# Reading a minibinder's interface with a Panacea domain

The surface this binder covers on its target, an antitoxin SocA-like Panacea domain-containing protein, combines a largely hydrophobic helical patch with loops bearing polar and charged side chains. All structures here, and every gain, loss or tie in binding, come from computation rather than measurement.

Target sequence: MSLPSLVAYLVKKKGTVHGKKAFQKYMYFLDAKGVPTTLNFRIHHYGPYSSELDYQSDNLELLGAINMQEKGIGFSITSGNRADEIIKKNQEYINLYAYIIDEVINNLPEDPKTLELWSTTHFIANSLKQFSDDYSKDKVVDEVIKIKHDKFTKAEIEKAFETLKKMKYIN

Starting minibinder, 71 residues: MTAEEVEQALNDLEKEAPDELLNDWNFKLRAEHLKKLIKKDMEKPNPKTLAKAQRVLSIMQAYYAQFKKEQ

Co-folded model of the target and the binder:
Amino acid sequence: MSLPSLVAYLVKKKGTVHGKKAFQKYMYFLDAKGVPTTLNFRIHHYGPYSSELDYQSDNLELLGAINMQEKGIGFSITSGNRADEIIKKNQEYINLYAYIIDEVINNLPEDPKTLELWSTTHFIANSLKQFSDDYSKDKVVDEVIKIKHDKFTKAEIEKAFETLKKMKYIN
Amino acid sequence: MTAEEVEQALNDLEKEAPDELLNDWNFKLRAEHLKKLIKKDMEKPNPKTLAKAQRVLSIMQAYYAQFKKEQ
């Protein structure tokens, strides 16, 4: 029940989540801040991605946690008709993490390209810390460039790294 | 599992994995890290190093399983 209530709360606080990519990134950063999501993320073309979240989206809609409306080639995600009921049913979990959830929601960029940059940079930094002897800023920047090629400049990635460190996503 | 058994499991995983997974950034990073942990434990046995190697192997096996589901 934690994932449906978390998603319902997130979408309610945002009002509208513009697309599945943004939805993935918001959930990524909640997970990164220690909110128990039960999701597993791997690096994908548009940044960190959880296939579990994508597969569960139909169930989240069936439960009434969210409403997904096709808008062009993307989606608009809003509160479902049972969102408040779902949140209330797991209120203790929501109360425990609400301050983290609200902080993440209020401080994340809304621009999709910036969300991709931040999430990719954080994922690489975190992965190097777990699985490499070198997890310096310079190494993180180099690896992001290798994955994203010309999409982001070195300066943009360095600034993203510094911002993530200031916000305590990177220690 | 012994360091030798972990090494054999990694070799098996690399032989079975399709090229898309072998070229995947996460897979390569974790494989290289695991190889270093295996070598370190074989040169100087350390229960903590071996436990970490076993955990990285488990993470890689789960990653492969997830990759296959997405195909």

Initially, the binder's helix 3 lies against target F123, I124, S127, L128, F131, E143 and I147. Its helix 4 also meets F131 and extends to target R42 and S51. Each variant is built from and compared with the reference, the best design so far.

## 1. K36→Y + E70→K

Is this variant predicted to bind more tightly than the reference?

Result: No, far more weakly, and no reliable pose emerges. Binder K36 only grazes target D133 in the reference, but E70 forms a salt bridge with target R42 and a hydrogen bond with S51. Lysine at 70 may repel R42, although the new tyrosine could also contribute.

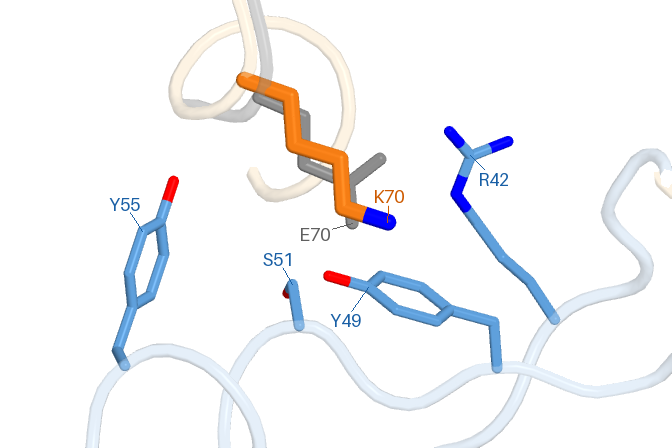
E70→K is laid onto the earlier pose near target R42, Y49, S51 and Y55, with the old side chain gray, the new one orange and target residues blue. In every panel, a dashed line is a polar contact in that particular model; a bond that most other predictions lack is treated as absent in the text.

## 2. K48→A + Q66→N

Is this variant worth making if the goal is tighter binding?

Result: Probably not; predicted binding is about unchanged, so the reference stays. Binder position 48 has no lasting target contact as lysine or alanine. Shortening Q66 removes only a faint touch on target S51, apparently at little cost.

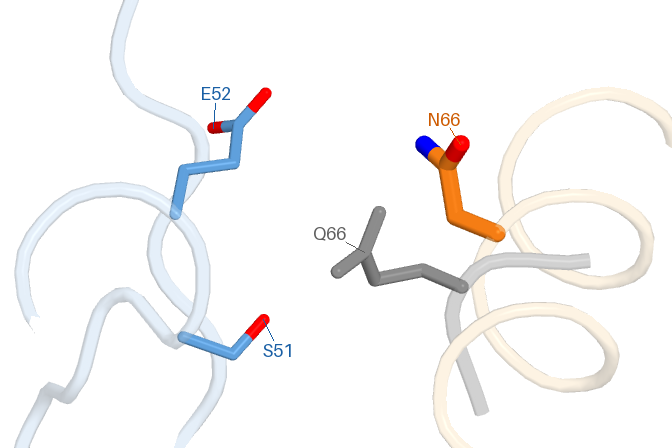
Q66→N is shown with target S51 and E52.

## 3. R30→M + H33→Q

Do these changes raise, lower or preserve predicted binding?

Result: They lower it sharply, leaving no dependable pose. Binder R30 and H33 both rest against target F131 in the reference. Flexible, polar glutamine may cover that phenyl ring less well than histidine's flat ring does, but this pair cannot separate the two effects.

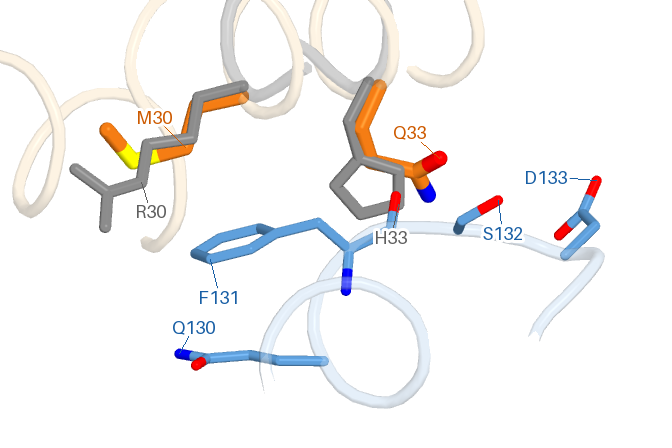
R30→M and H33→Q appear beside target Q130, F131, S132 and D133.

## 4. H33→Y + Y63→A

Is this variant a stronger or weaker binder in the model?

Result: Stronger, and it becomes the reference, carrying both changes forward. Binder Y33 keeps histidine's contact with target F131 while offering a larger aromatic surface. A63 gives up tyrosine's contact with target R42, and binder D24 loses its salt bridge to that arginine. Better coverage of F131 plausibly outweighs these losses, though neither change is tested alone.

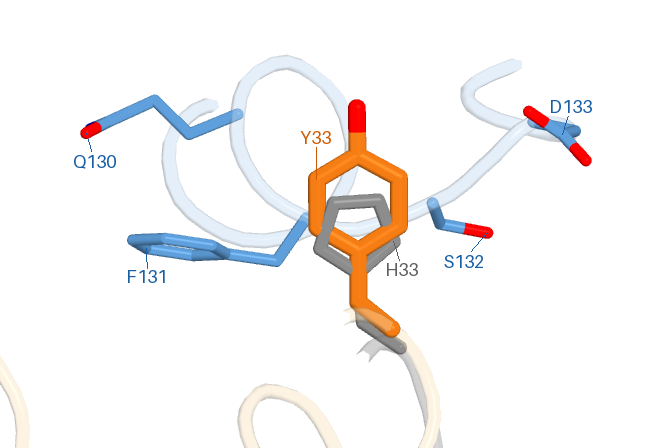
H33→Y is shown with target Q130, F131, S132 and D133.

## 5. L29→F + Y33→L

Do these changes push predicted affinity up or down?

Result: Down, by a wide margin, and the pose shifts. Binder L29 fits against target S127, L128 and F131; F29 trades F131 for E143, while L33 still meets F131. Binder W25 loses its packing against S127, L128 and E143 and, along with N26, gains contact with target I43. The bulkier residue at 29 may be prying helix 3 from its seat.

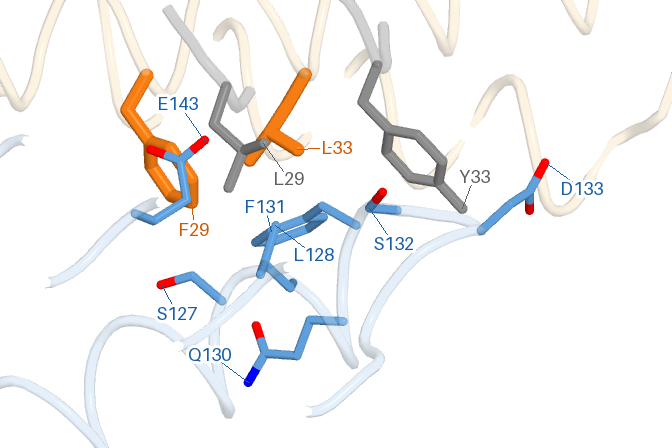
L29→F and Y33→L appear among target S127, L128, Q130, F131, S132, D133 and E143.

## 6. W25→M + N26→Y

Would this variant be expected to lose grip on the target?

Result: Yes, severely, and the model cannot place it with confidence. In the reference, binder W25 spans target F123, I124, S127, L128, E143 and I147 and hydrogen-bonds to E143. Methionine supplies neither the broad ring nor its hydrogen-bond donor. Tyrosine may also be too large where binder N26 meets F123.

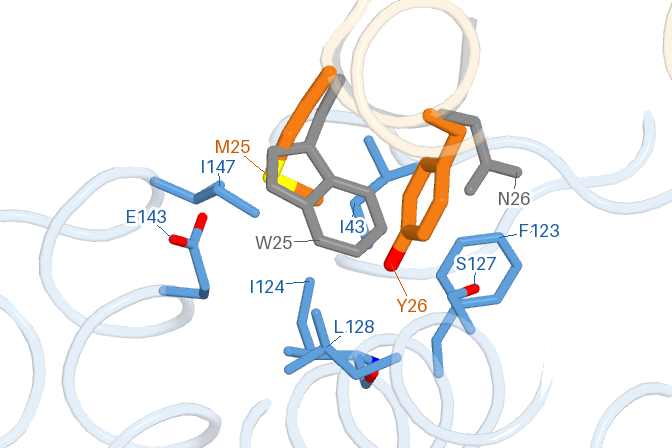
W25→M and N26→Y are shown with target I43, F123, I124, S127, L128, E143 and I147.

## 7. V56→S + E70→D

Does the model have this variant binding more tightly than the reference?

Result: No, much more weakly. Binder V56 sits against target F131, which the smaller, polar serine hardly reaches. D70 keeps the hydrogen bond to target S51 but loses the R42 salt bridge, presumably because aspartate is shorter. Binder D24 regains its own bridge to R42, evidently without making up the difference.

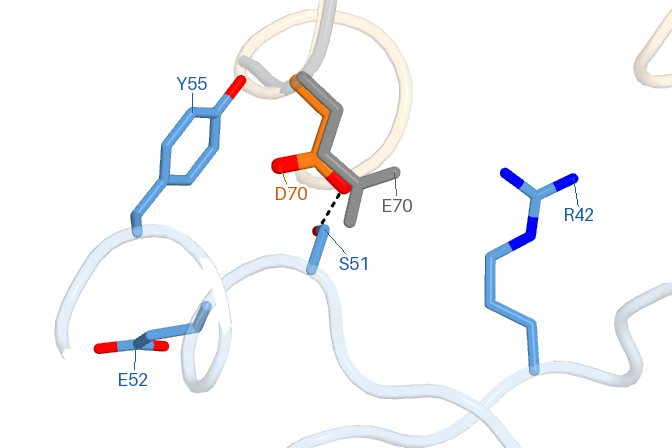
E70→D appears with target R42, S51, E52 and Y55.

## 8. N26→F + Y33→L

Does this variant merit synthesis as a tighter binder?

Result: No; predicted binding is far worse, with no trustworthy pose. In the reference, binder N26 meets target F123 and Y33 meets F131. A rigid ring at 26 may crowd the interface, while leucine at 33 removes an aromatic partner for F131. Either could account for the drop.

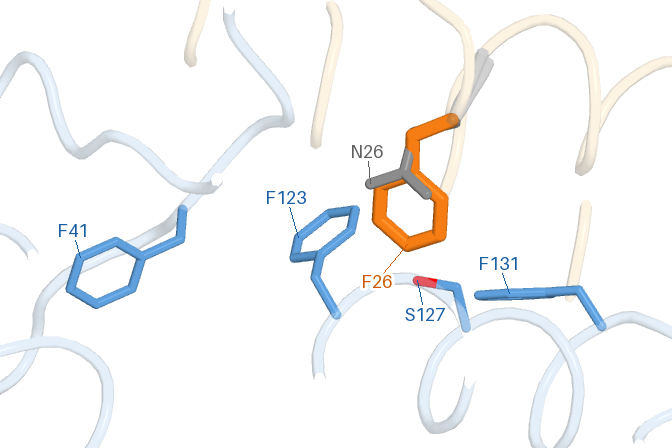
N26→F is shown with target F41, F123, S127 and F131.

## 9. L29→A + R30→H

Is computed binding raised, lowered or preserved by this pair?

Result: It is greatly lowered, and the pose becomes uncertain. Alanine probably leaves a gap where binder L29 fills the space between target S127, L128 and F131. Histidine may also lack the reach and flexibility that let binder R30 lie against F131.

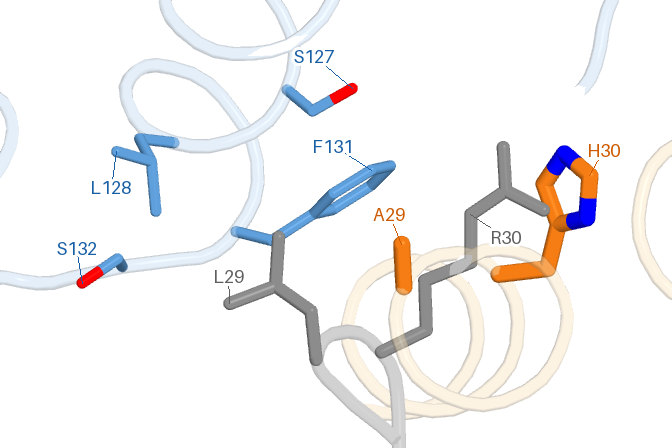
L29→A and R30→H appear beside target S127, L128, F131 and S132.

## 10. N26→W + F67→R

Should this variant bind more strongly or more weakly, according to the model?

Result: Far more weakly, without a settled pose. This is the third aromatic replacement for binder N26, beside target F123, to accompany such a loss, suggesting limited room. However, binder F67 lightly brushes target R42 in the reference, so arginine there could add charge repulsion.

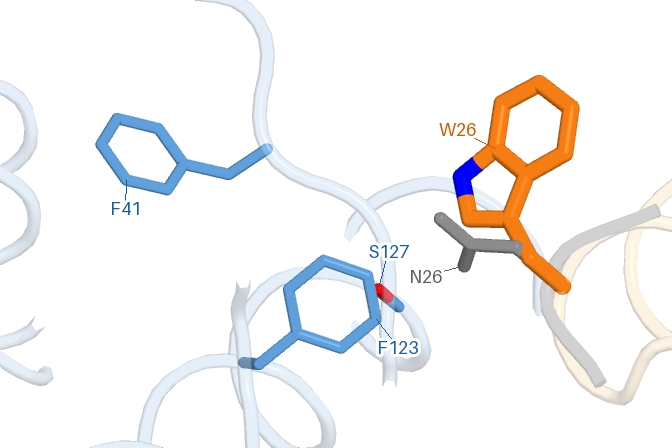
N26→W is shown with target F41, F123 and S127.

## 11. R30→M + K44→R

Which way do these changes move predicted affinity?

Result: Up, and both enter the reference. Binder M30 keeps the contact with target F131, replacing a charged side chain with a flexible, nonpolar one suited to an aromatic ring. Binder loop position 44 has no persistent target contact either way, so methionine is the likelier contributor. In hindsight, H33→Q looks more suspect in variant 3, although the backgrounds differ.

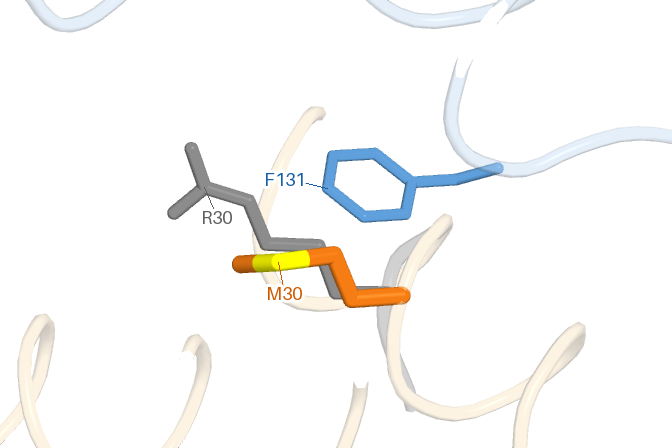
R30→M appears against target F131.

## 12. A17→V + Y33→H

Would this variant's modelled grip on the target loosen?

Result: Yes, it loosens. Binder loop position 17 stays out of steady contact. Binder Y33 touches target F131 and S132 in the reference; histidine keeps F131 and hydrogen-bonds to its backbone, but loses S132. Binder E70 also loses its hydrogen bond to target S51. Tyrosine's wider coverage seems more valuable than the new bond.

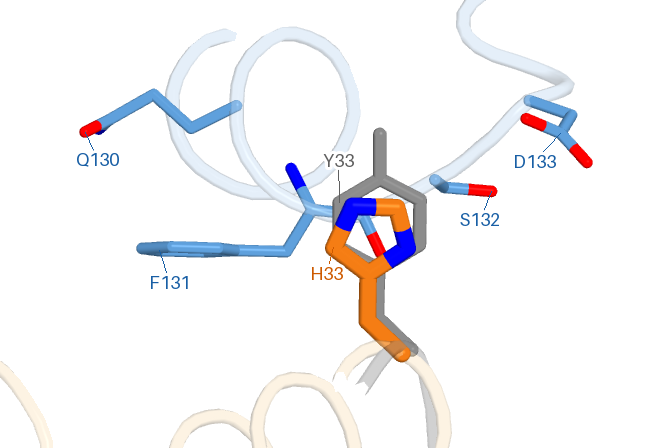
Y33→H is shown with target Q130, F131, S132 and D133.

## 13. N26→L + A63→Y

Is tighter binding predicted for this variant?

Result: Yes, and it becomes the reference with both changes. Binder N26 touches target F123 and hydrogen-bonds to S127; leucine gives up that bond but contacts both F123 and F131. It plausibly adds nonpolar surface without an aromatic ring's bulk. Restoring binder Y63 recovers a contact with target R42, so both changes may help.

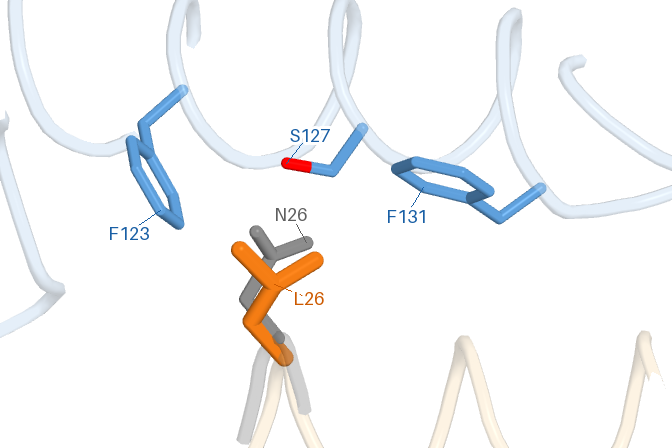
N26→L appears with target F123, S127 and F131.

## 14. Y33→L + I59→K

Would this variant be worth making for a tighter hold?

Result: No, it is predicted to bind worse. Binder L33 keeps target F131 but loses tyrosine's contact with S132. K59 still touches F131, as isoleucine does, yet brings charge to a hydrophobic cluster, and binder V56 loses contact with that ring. Together these changes appear to weaken the enclosure around F131.

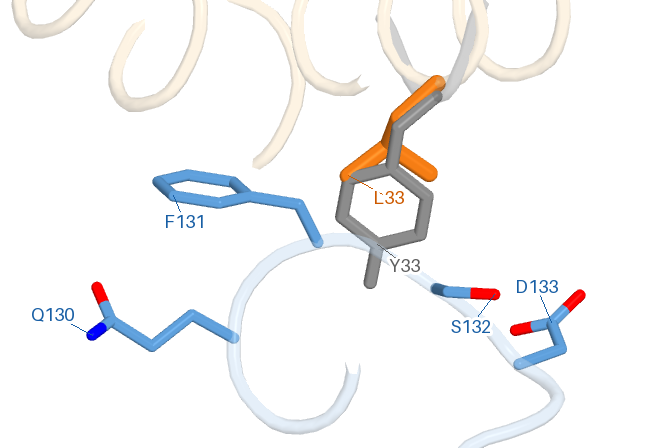
Y33→L is shown with target Q130, F131, S132 and D133.

## 15. V56→F + F67→Y

Does this pair raise, lower or preserve modelled binding?

Result: It lowers it substantially. Binder position 56 still meets target F131, position 67 still meets R42, and binder Y33 even gains a hydrogen bond to target D133. These contacts do not explain the loss; crowding by F56 is one possibility.

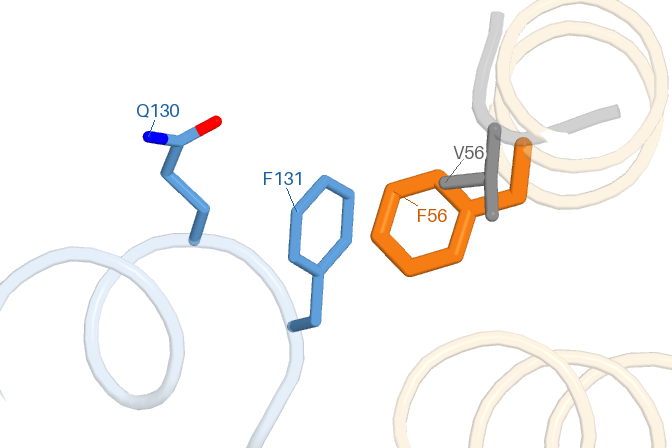
V56→F appears beside target Q130 and F131.

## 16. N23→Q + Q66→N

Is this variant predicted to be stronger or weaker than the reference?

Result: Neither; it is about level, and the reference stays. Binder position 23, in helix 2, makes no sustained target contact with either residue. Position 66 touches target N40 as glutamine or asparagine, suggesting that either amide length serves.

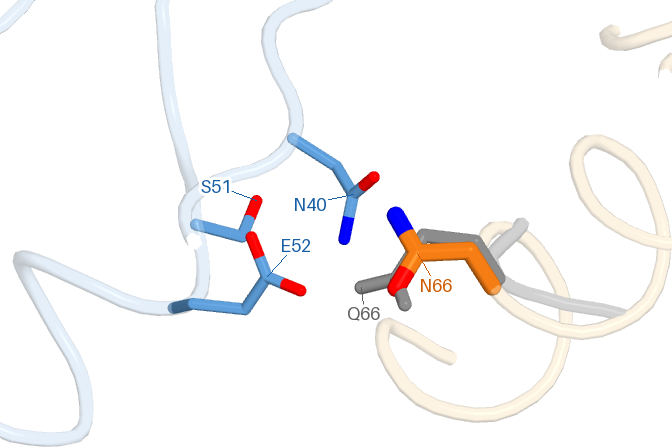
Q66→N is shown with target N40, S51 and E52.

## What this target wants

The best design is variant 13, which differs from the start by N26→L + R30→M + H33→Y + K44→R. It is predicted to bind far better than the start, with a confidently modelled interface.

Final sequence: MTAEEVEQALNDLEKEAPDELLNDWLFKLMAEYLKKLIKKDMERPNPKTLAKAQRVLSIMQAYYAQFKKEQ

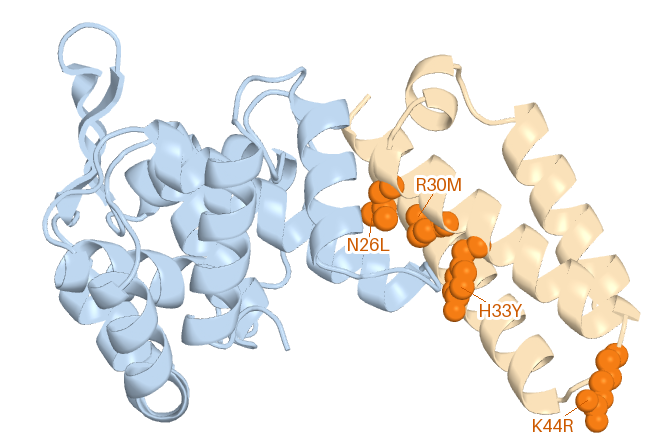
The final complex shows the target in pale blue, the binder in pale orange and the side chains that differ from the start as orange spheres.

The predictions favor enclosing target F131 with binder L26, L29, M30, Y33, V56 and I59. That means medium-sized nonpolar side chains at 26, 29, 30 and 59, a compact one at 56, and tyrosine at 33 reaching target S132. Alongside them, binder W25 supplies a broad ring across the helical patch and a hydrogen bond to target E143. At target R42, the favored arrangement combines aromatic binder Y63 and F67 with E70, an acid long enough to form a salt bridge.

Because every variant pairs two changes, the warnings for individual positions remain inferences. The predictions argue against aromatics at binder position 26, much larger or smaller residues at 29 and 56, replacing W25 or Y33, positive charge at 59, 67 or 70, and shortening E70. Positions 23, 48 and 66 appear to tolerate the changes tried, with little to gain from them.